A nanobody against a bacterial toxin-antitoxin repressor

The surface this nanobody covered was made of the target's N-terminal strand and the two helices that follow it, a patch offering exposed backbone, hydrophobic side chains and several charges. The target was a cytotoxic translational repressor from a toxin-antitoxin stability system of Pseudomonadota. All structures and binding effects described here were predicted by computer, and none was measured.

Target sequence: MTWTVILTGRAYKQLKKLPTTIQDLADAAIHDLEAAGPKPMGWDVRKTGDDEYRLRLTYRYRMRYRVVGGQLQIEVFYLGHRKDAYR

Starting nanobody: QVQLVESGGGSVQAGGSLRLSCAASGNTDDIQMMGWFRQAPGKEREGVAALTVLFGSTYYADSVKGRFTVSLDNAKNTVYLQMNSLKPEDTALYYCAASLLLVTNAELEPEGYDYWGQGTQVTVSA

Modelled complex:
């Protein structure tokens, strides 16, 4: 059973601006979300709301996402620096 | 808005090859996925091949694996479909499509795509 992962337009634009090493981590995290859902092993994940999560890519970079539709679907809505993650 | 223009269709004998091109214009920086679809007379449109723009991951229908290759030239905003070892059952109208969303596990589903070209005909004779 696999999860469907969607990147919003905002998250995609953010991803394109990140350093290549961070883009590679984001790609790996997205694959792990597909396989395991919102709390994949091997990542530092914190639940930040009823259906919202924050995954640490590095000390400085975060991925934020939510479970949508009440099913096996995750929407990544933020990829960027930790200081801007909650604006 | 994104505009897609396909080219490269034509007629070929079984065993032959064709290369389709799809030039994208407009707001192309927002495209996350591009794909190729086809529709034969009396059949539903089906996914053939797709790729993710940033990471270059590729996806293929089982019926074309090993014969078709999808690729992207970012500098030209052009996606290609190299079709080798063509069979009569590959005869169809081929469409290029683009999505502004990355939707995993639905790369070959027509409903996941926002923009469509007019199509280019491929005819493979026995």
């Amino acid at each position: 059973m696999t999860w469907t992962v969607i990147l919003t337009g905002r998250a995609y634009k953010q991803l394109k601006k990140l350093p290549t090493t961070i883009q590679d981590l984001a790609d790996a995290a997205i694959h792990d979300l597909e396989a395991a859902g919102p709390k994949p092993m091997g990542w530092d994940v914190r639940k930040t709301g009823d259906d919202e999560y924050r995954l640490r890519l590095t000390y400085r970079y975060r991925m934020r996402y939510r479970v949508v539709g009440g099913q096996l679907q995750i929407e990544v809505f933020y990829l960027g620096h930790r200081k801007d993650a909650y604006r | 808005q994104v505009q897609l223009v396909e080219s490269g269709g034509g007629s070929v004998q079984a065993g032959g090859s064709l290369r389709l091109s799809c030039a994208a214009s407009g707001n192309t920086d927002d495209i996350q996925m591009m794909g190729w679809f086809r529709q034969a007379p009396g059949k539903e449109r089906e996914g053939v091949a797709a790729l993710t723009v940033l990471f270059g991951s590729t996806y293929y229908a089982d019926s074309v694996k090993g014969r078709f290759t999808v690729s992207l030239d970012n500098a030209k905003n052009t996606v290609y479909l190299q079709m080798n070892s063509l069979k009569p059952e590959d005869t169809a109208l081929y469409y290029c499509a683009a999505s502004l969303l990355l939707v995993t596990n639905a790369e070959l589903e027509p409903e996941g795509y926002d923009y469509w070209g007019q199509g280019t005909q491929v005819t493979v004779s026995a």

Residues are numbered sequentially along each chain, not by an antibody scheme. In the starting model, the binder's CDR1 and CDR2 lay mainly against the helices, while CDR3 ran along the strand. Each mutant was built on, and compared with, the best design up to that point, called the template.

The first mutant, G112V, replaced a CDR3 glycine that had no steady contact with the target. The substitution was computed to be favorable and entered the template. Val112 made no steady contact either, and the binder's Asn105 lost its hydrogen bond to target Thr2. The contacts did not explain the gain.

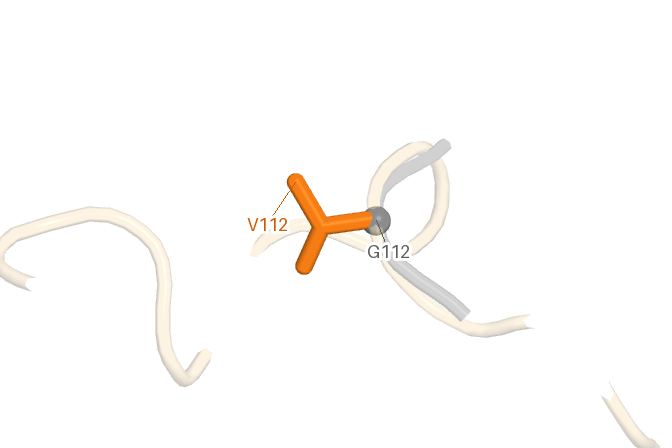
G112V, with no target residue near enough to draw; close-ups show the old side chain in gray, the new one in orange and target residues in blue. Only one of the repeated predictions is pictured each time, with dashes for its possible hydrogen bonds; the text counts only contacts that most of the models share.

L101F changed a CDR3 leucine that rested against Ile6 on the target's strand. It was computed to be unfavorable, so the leucine stayed. Phe101 still touched Ile6 but found no additional partner, suggesting that a rigid ring suited this spot less well than a flexible aliphatic side chain.

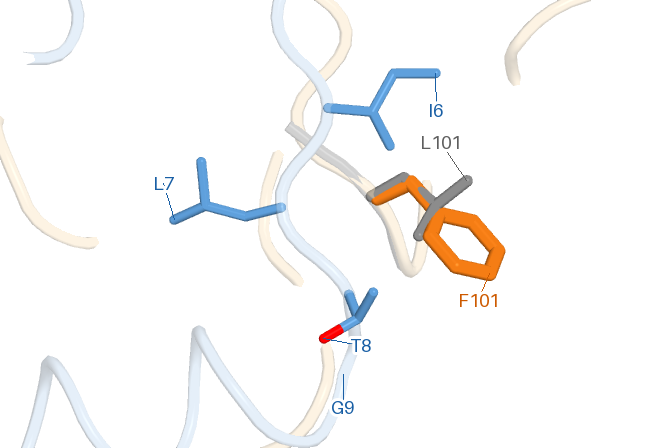
L101F beside target Ile6, Leu7, Thr8 and Gly9.

In CDR1, Gln32 hydrogen-bonded to the backbone of target Leu7 and lay against Tyr12. The mutant Q32I was computed to be strongly unfavorable. No reliable bound structure emerged. Isoleucine has no polar group to offer a backbone, which may have mattered here.

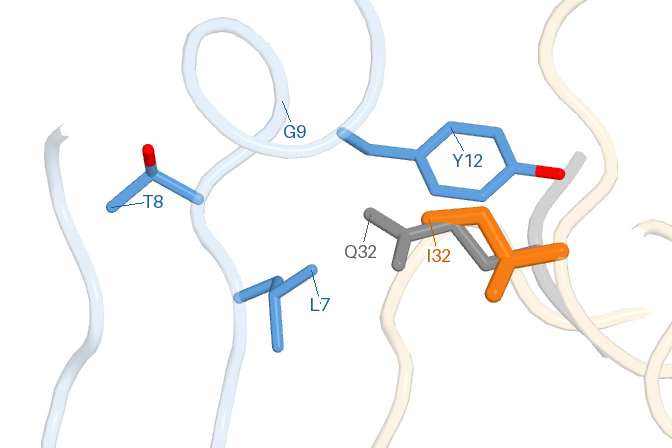
Q32I with target Leu7, Thr8, Gly9 and Tyr12.

T104I altered a CDR3 threonine that paired backbone to backbone with target Val5, made another hydrogen bond to that backbone, and touched Val5 and Glu34. The computed effect was large and unfavorable, and the binder could not be placed with confidence. Isoleucine keeps threonine's branching but lacks its hydroxyl, so the loss of hydrogen bonding was a plausible cause.

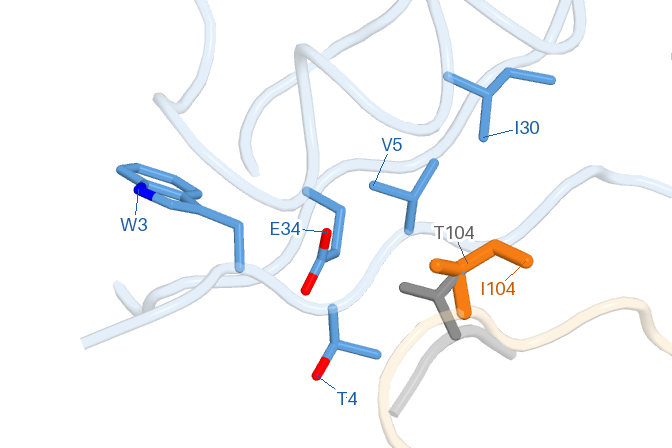
T104I among target Trp3, Thr4, Val5, Ile30 and Glu34.

T104F put an aromatic ring in place of the same threonine, between target Val5 and Glu34. This too was computed to be highly unfavorable, with no trustworthy model of the complex. Greater hydrophobic area apparently could not make up for the missing hydroxyl.

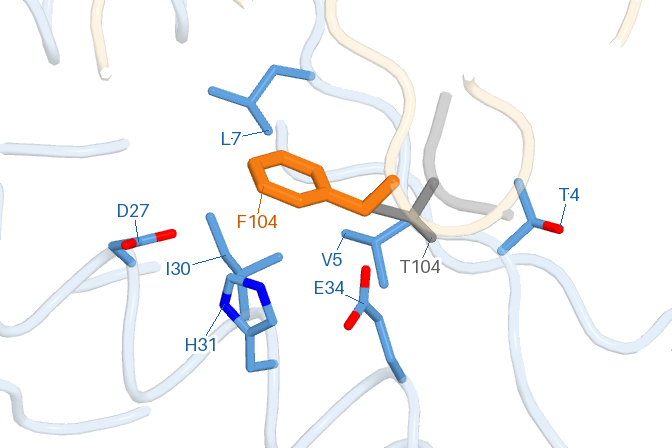
T104F with target Val5, Leu7, Asp27, Ile30, His31 and Glu34.

Q32F returned to the glutamine that touched target Tyr12 and the Leu7 backbone. The calculation judged it very unfavorable and left the binding mode unresolved. Like isoleucine, phenylalanine is bulky and nonpolar, probably a poor match for a site next to backbone polar groups.

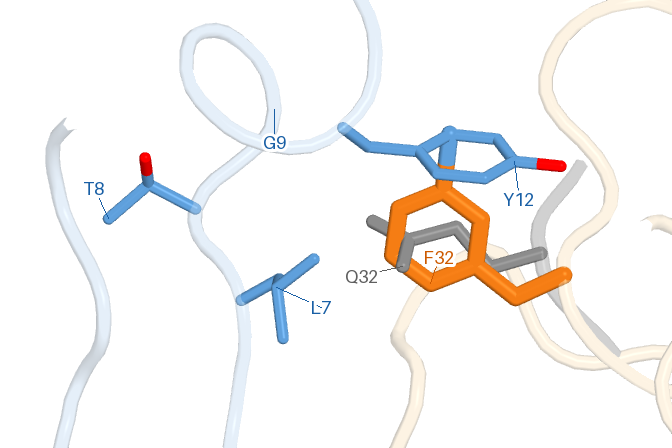
Q32F near target Leu7, Gly9 and Tyr12.

Phe55 in CDR2 bridged the target's two helices, touching Leu15, Gln23 and Asp27. Exchanging it through F55I was computed to be strongly unfavorable. The resulting complex was too uncertain to interpret, but a shorter, branched side chain may have been unable to cover the surface spanned by the flat ring.

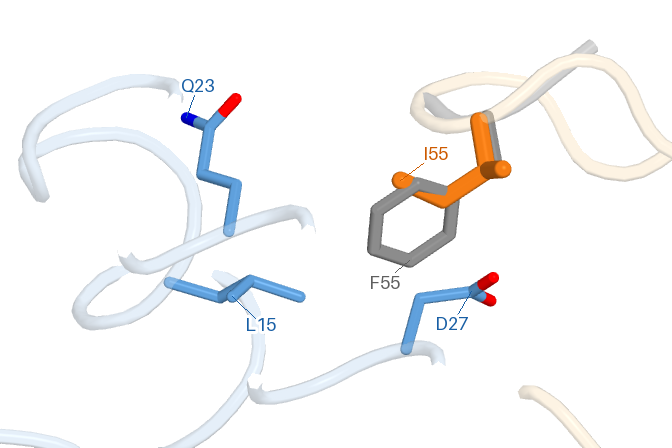
F55I facing target Leu15, Gln23 and Asp27.

V53T added a hydroxyl to a CDR2 position that only grazed target Tyr12. The mutant was computed to be unfavorable, although Thr53 formed a hydrogen bond with Tyr12. A new hydrogen bond must repay the cost of taking both partners away from water, and this one perhaps did not.

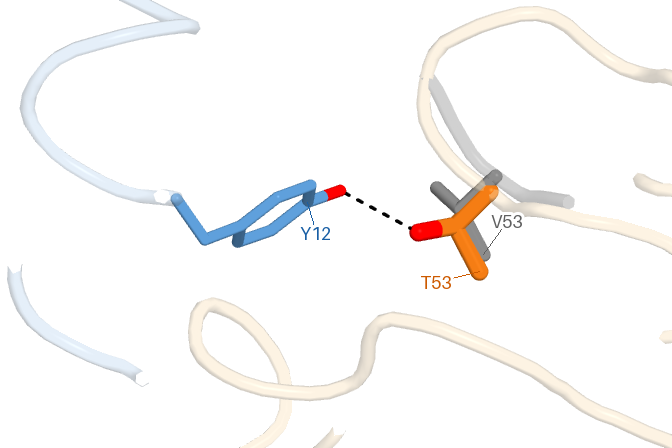
V53T next to target Tyr12.

V112E introduced a negative charge at the CDR3 valine that had no lasting target contact. The prediction was sharply unfavorable, and no dependable binding mode was found. Contacts offered no explanation, though the behavior of both valine and glutamate would fit an indirect role in shaping the loop.

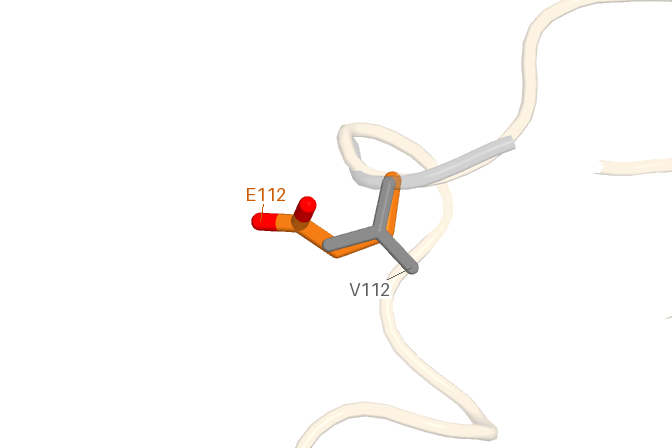
V112E, with no target residue close enough to be shown.

T104Y replaced the threonine that bonded to the backbone of target Val5 and leaned on Glu34. It was computed to be favorable and became part of the template. Tyr104 kept the backbone pairing with Val5, lay against Leu7, Ile30 and His31, and hydrogen-bonded to Asp27. Since phenylalanine had fared so poorly, the hydroxyl probably made the difference, giving the ring a polar anchor on the helix.

The surrounding interface also shifted. The binder's Leu102 reached target Tyr12, and its Asn105 regained the bond to Thr2. CDR1 meanwhile lost three interactions: the salt bridge from Asp30 to target Lys13, and the backbone hydrogen bonds from Asp29 to Lys16 and from Ile31 to Tyr12.

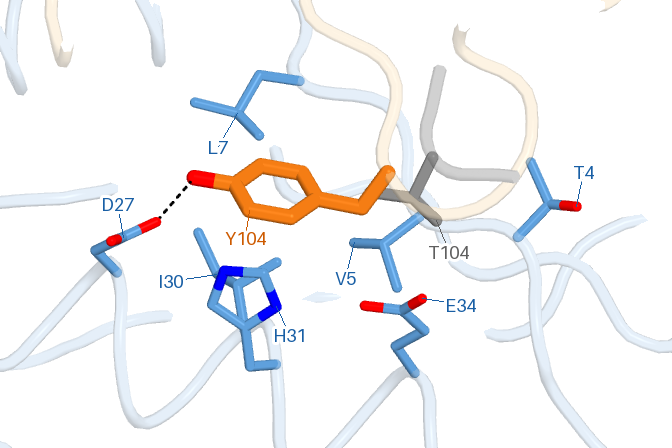
T104Y amid target Val5, Leu7, Asp27, Ile30, His31 and Glu34.

The next mutant combined F55L, at the ring touching target Leu15, Gln23 and Asp27, with A106N, at a CDR3 alanine that just brushed Thr4. Together they were computed to be highly unfavorable, and the model gave no credible placement. Losing the ring was a reasonable suspect after F55I, but the two substitutions could not be separated.

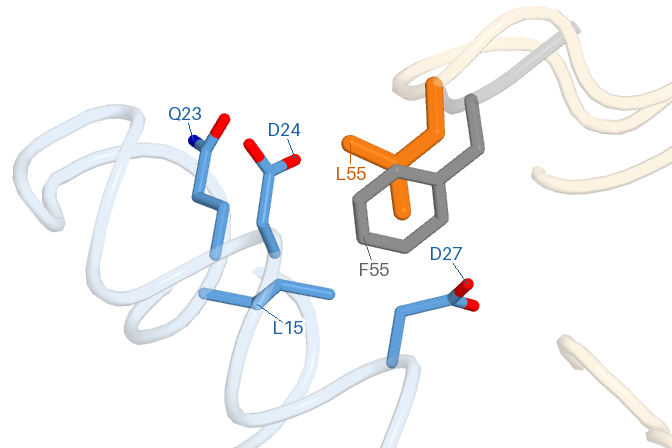
F55L with target Leu15, Gln23, Asp24 and Asp27.

I31Y enlarged a CDR1 residue that by now made only glancing contact with target Tyr12. The computed effect was unfavorable. Tyr31 touched Tyr12 just as lightly, so the larger ring added nothing to the interface, and the contacts left the decline unexplained.

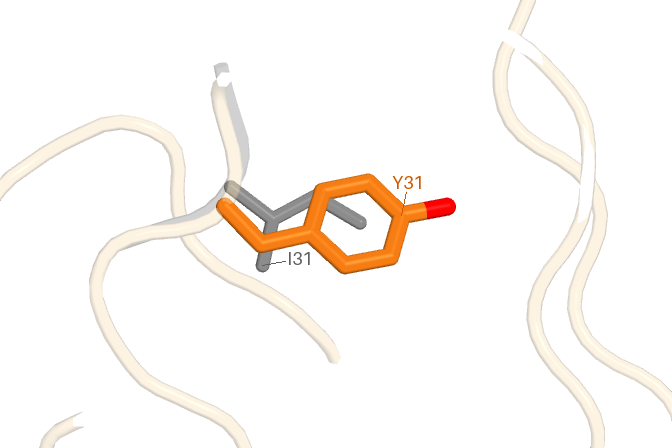
I31Y, with no target residue within drawing range.

L54I and Y104S were then made together. The binder's Leu54 had rested on target Tyr12, Leu15 and Lys16, while its Tyr104 had linked the strand to the helix carrying Asp27. The pair was computed to be strongly unfavorable. Ile54 kept the leucine's contacts and added Gln23. Ser104 behaved much like the original threonine, bonding to the Val5 backbone and also to Glu34, but it gave up Leu7, Asp27, Ile30 and His31.

Elsewhere, the two CDR1 backbone bonds returned, the binder's Phe55 traded Gln23 for Ile30, its Leu102 left Tyr12, and its Asn105 left Thr2. The loss of the tyrosine's broad contact was a likely contributor, although neither substitution was tested alone.

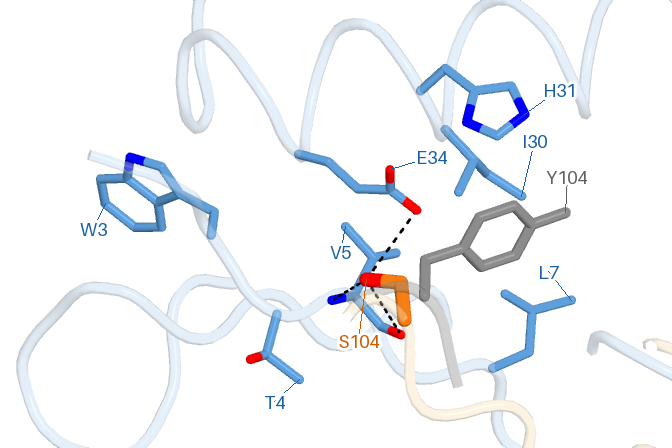
Y104S among target Val5, Leu7, Ile30, His31 and Glu34.

Another mutant paired F55L with Y104F, changing both binder rings that contacted target Asp27, one by packing and one by a hydrogen bond. It was computed to be very unfavorable, with no convincing complex. Either change could have been responsible, since both leucine at 55 and phenylalanine at 104 had appeared in earlier mutants that scored poorly.

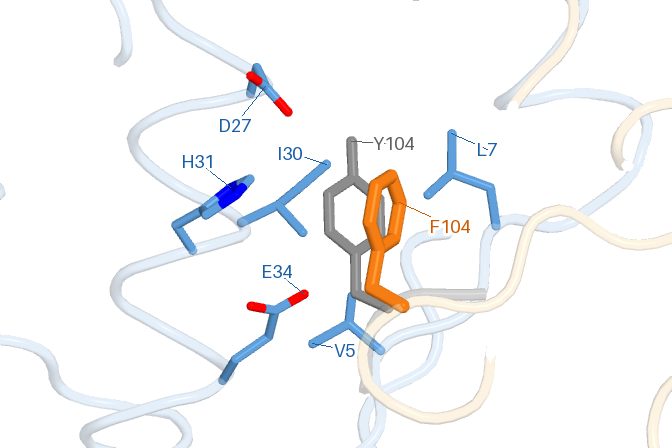
Y104F with target Val5, Leu7, Asp27, Ile30, His31 and Glu34.

S57H and A106G changed a CDR2 serine with no steady target contact and the CDR3 alanine that skimmed target Thr4. This combination was computed to be strongly favorable, and both substitutions joined the template. His57 lay against target Asp27 and hydrogen-bonded to it, a natural pairing of imidazole and carboxylate. Gly106 had no steady contact, but its neighbor Asn105 gained a backbone hydrogen bond to target Thr4, perhaps because glycine freed the loop. How the benefit divided between the two remained unknown.

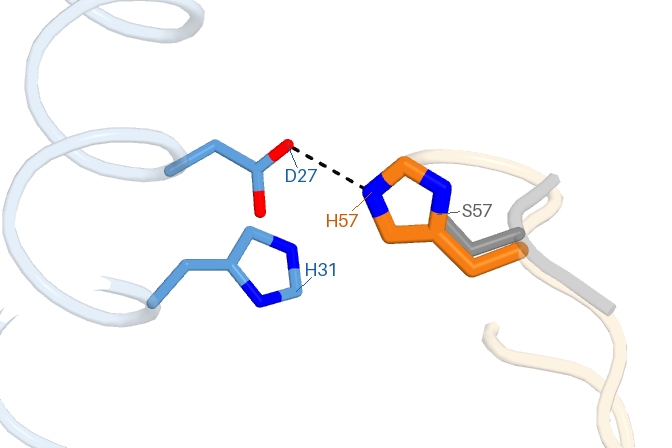
S57H beside target Asp27 and His31.

N105T shortened the CDR3 asparagine that hydrogen-bonded to target Thr2, Thr4 and the Trp3 backbone while touching Trp3 and Glu34. A large unfavorable effect was computed. Thr105 merely touched Thr2 and made a hydrogen bond to Glu34. A single hydroxyl apparently could not reproduce the network that asparagine, with its longer donor-and-acceptor amide, had formed along the strand.

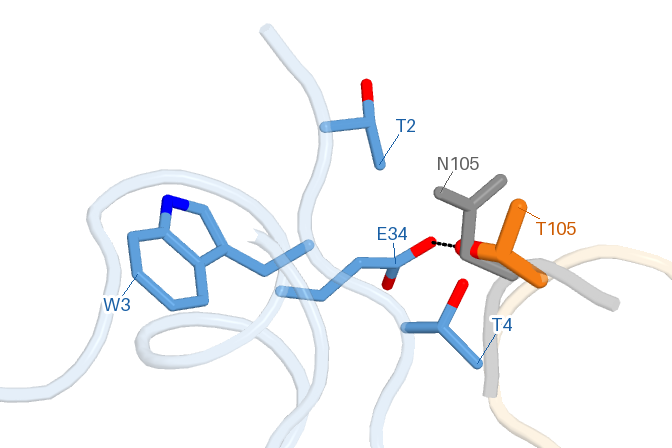
N105T with target Thr2, Trp3, Thr4 and Glu34.

V103P replaced a valine that sat on target Ile6, between the two CDR3 residues paired with the target's backbone. It was computed to be highly unfavorable, leaving the binder's position uncertain. Proline lacks an amide hydrogen and restricts the backbone, so it probably distorted this strand-like segment.

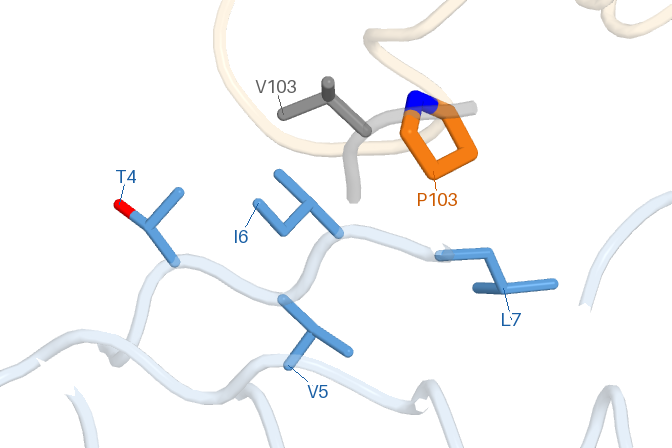
V103P along target Thr4, Val5, Ile6 and Leu7.

Q32T changed the CDR1 glutamine, which in the current template touched target Tyr12 but no longer bonded to Leu7. The substitution was computed to be favorable and was kept. Thr32 preserved the Tyr12 contact, and the binder's Asp29 recovered its backbone hydrogen bond to target Lys16. A small polar residue may have let CDR1 settle against the helix, although the comparison with isoleucine and phenylalanine was imperfect because those were tried on an earlier template.

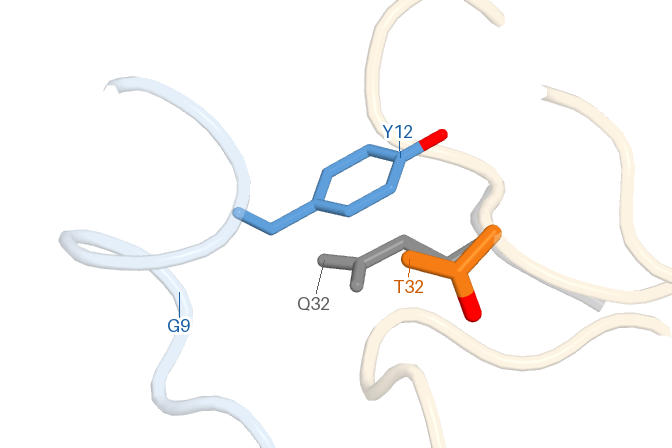
Q32T near target Gly9 and Tyr12.

That mutant was the best design overall. It carried Q32T, S57H, T104Y, A106G and G112V, had a confidently modelled interface, and was computed to be much more favorable than the starting nanobody.

Final nanobody: QVQLVESGGGSVQAGGSLRLSCAASGNTDDITMMGWFRQAPGKEREGVAALTVLFGHTYYADSVKGRFTVSLDNAKNTVYLQMNSLKPEDTALYYCAASLLLVYNGELEPEVYDYWGQGTQVTVSA

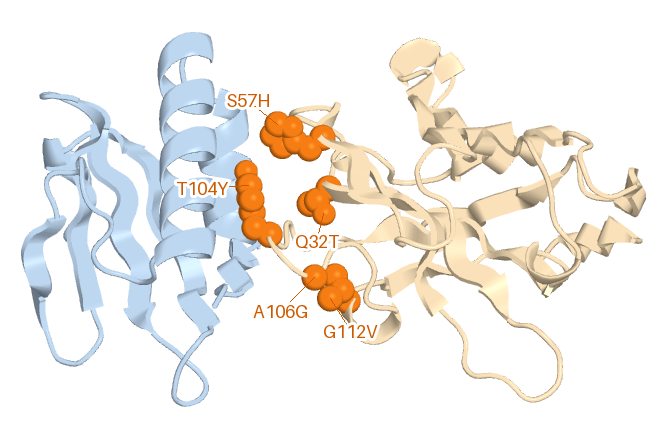
The final complex, with the target in pale blue, the binder in pale orange and side chains that differ from the start as orange spheres.

The predictions favored a binder that paired its backbone with the target's strand and covered the neighboring helices. Along the strand, binder Leu102 and Tyr104 bonded to target Leu7 and Val5, aliphatic residues at 101 and 103 covered Ile6, and Asn105 engaged Thr2 through Thr4. Binder position 104 did best with a hydroxyl-bearing ring that reached target Asp27. On the helices, the favored arrangement had binder Leu54 and an aromatic Phe55 around target Leu15, a small polar residue at 32 against Tyr12, and His57 on Asp27, the last tested only alongside Gly106.

The predictions disfavored proline within the paired segment, nonpolar replacements at binder positions 32 and 104, loss of the ring at 55 or the amide at 105, larger rings at 31 and 101, threonine at 53, and glutamate at 112, where valine was preferred despite making no steady contact with the target.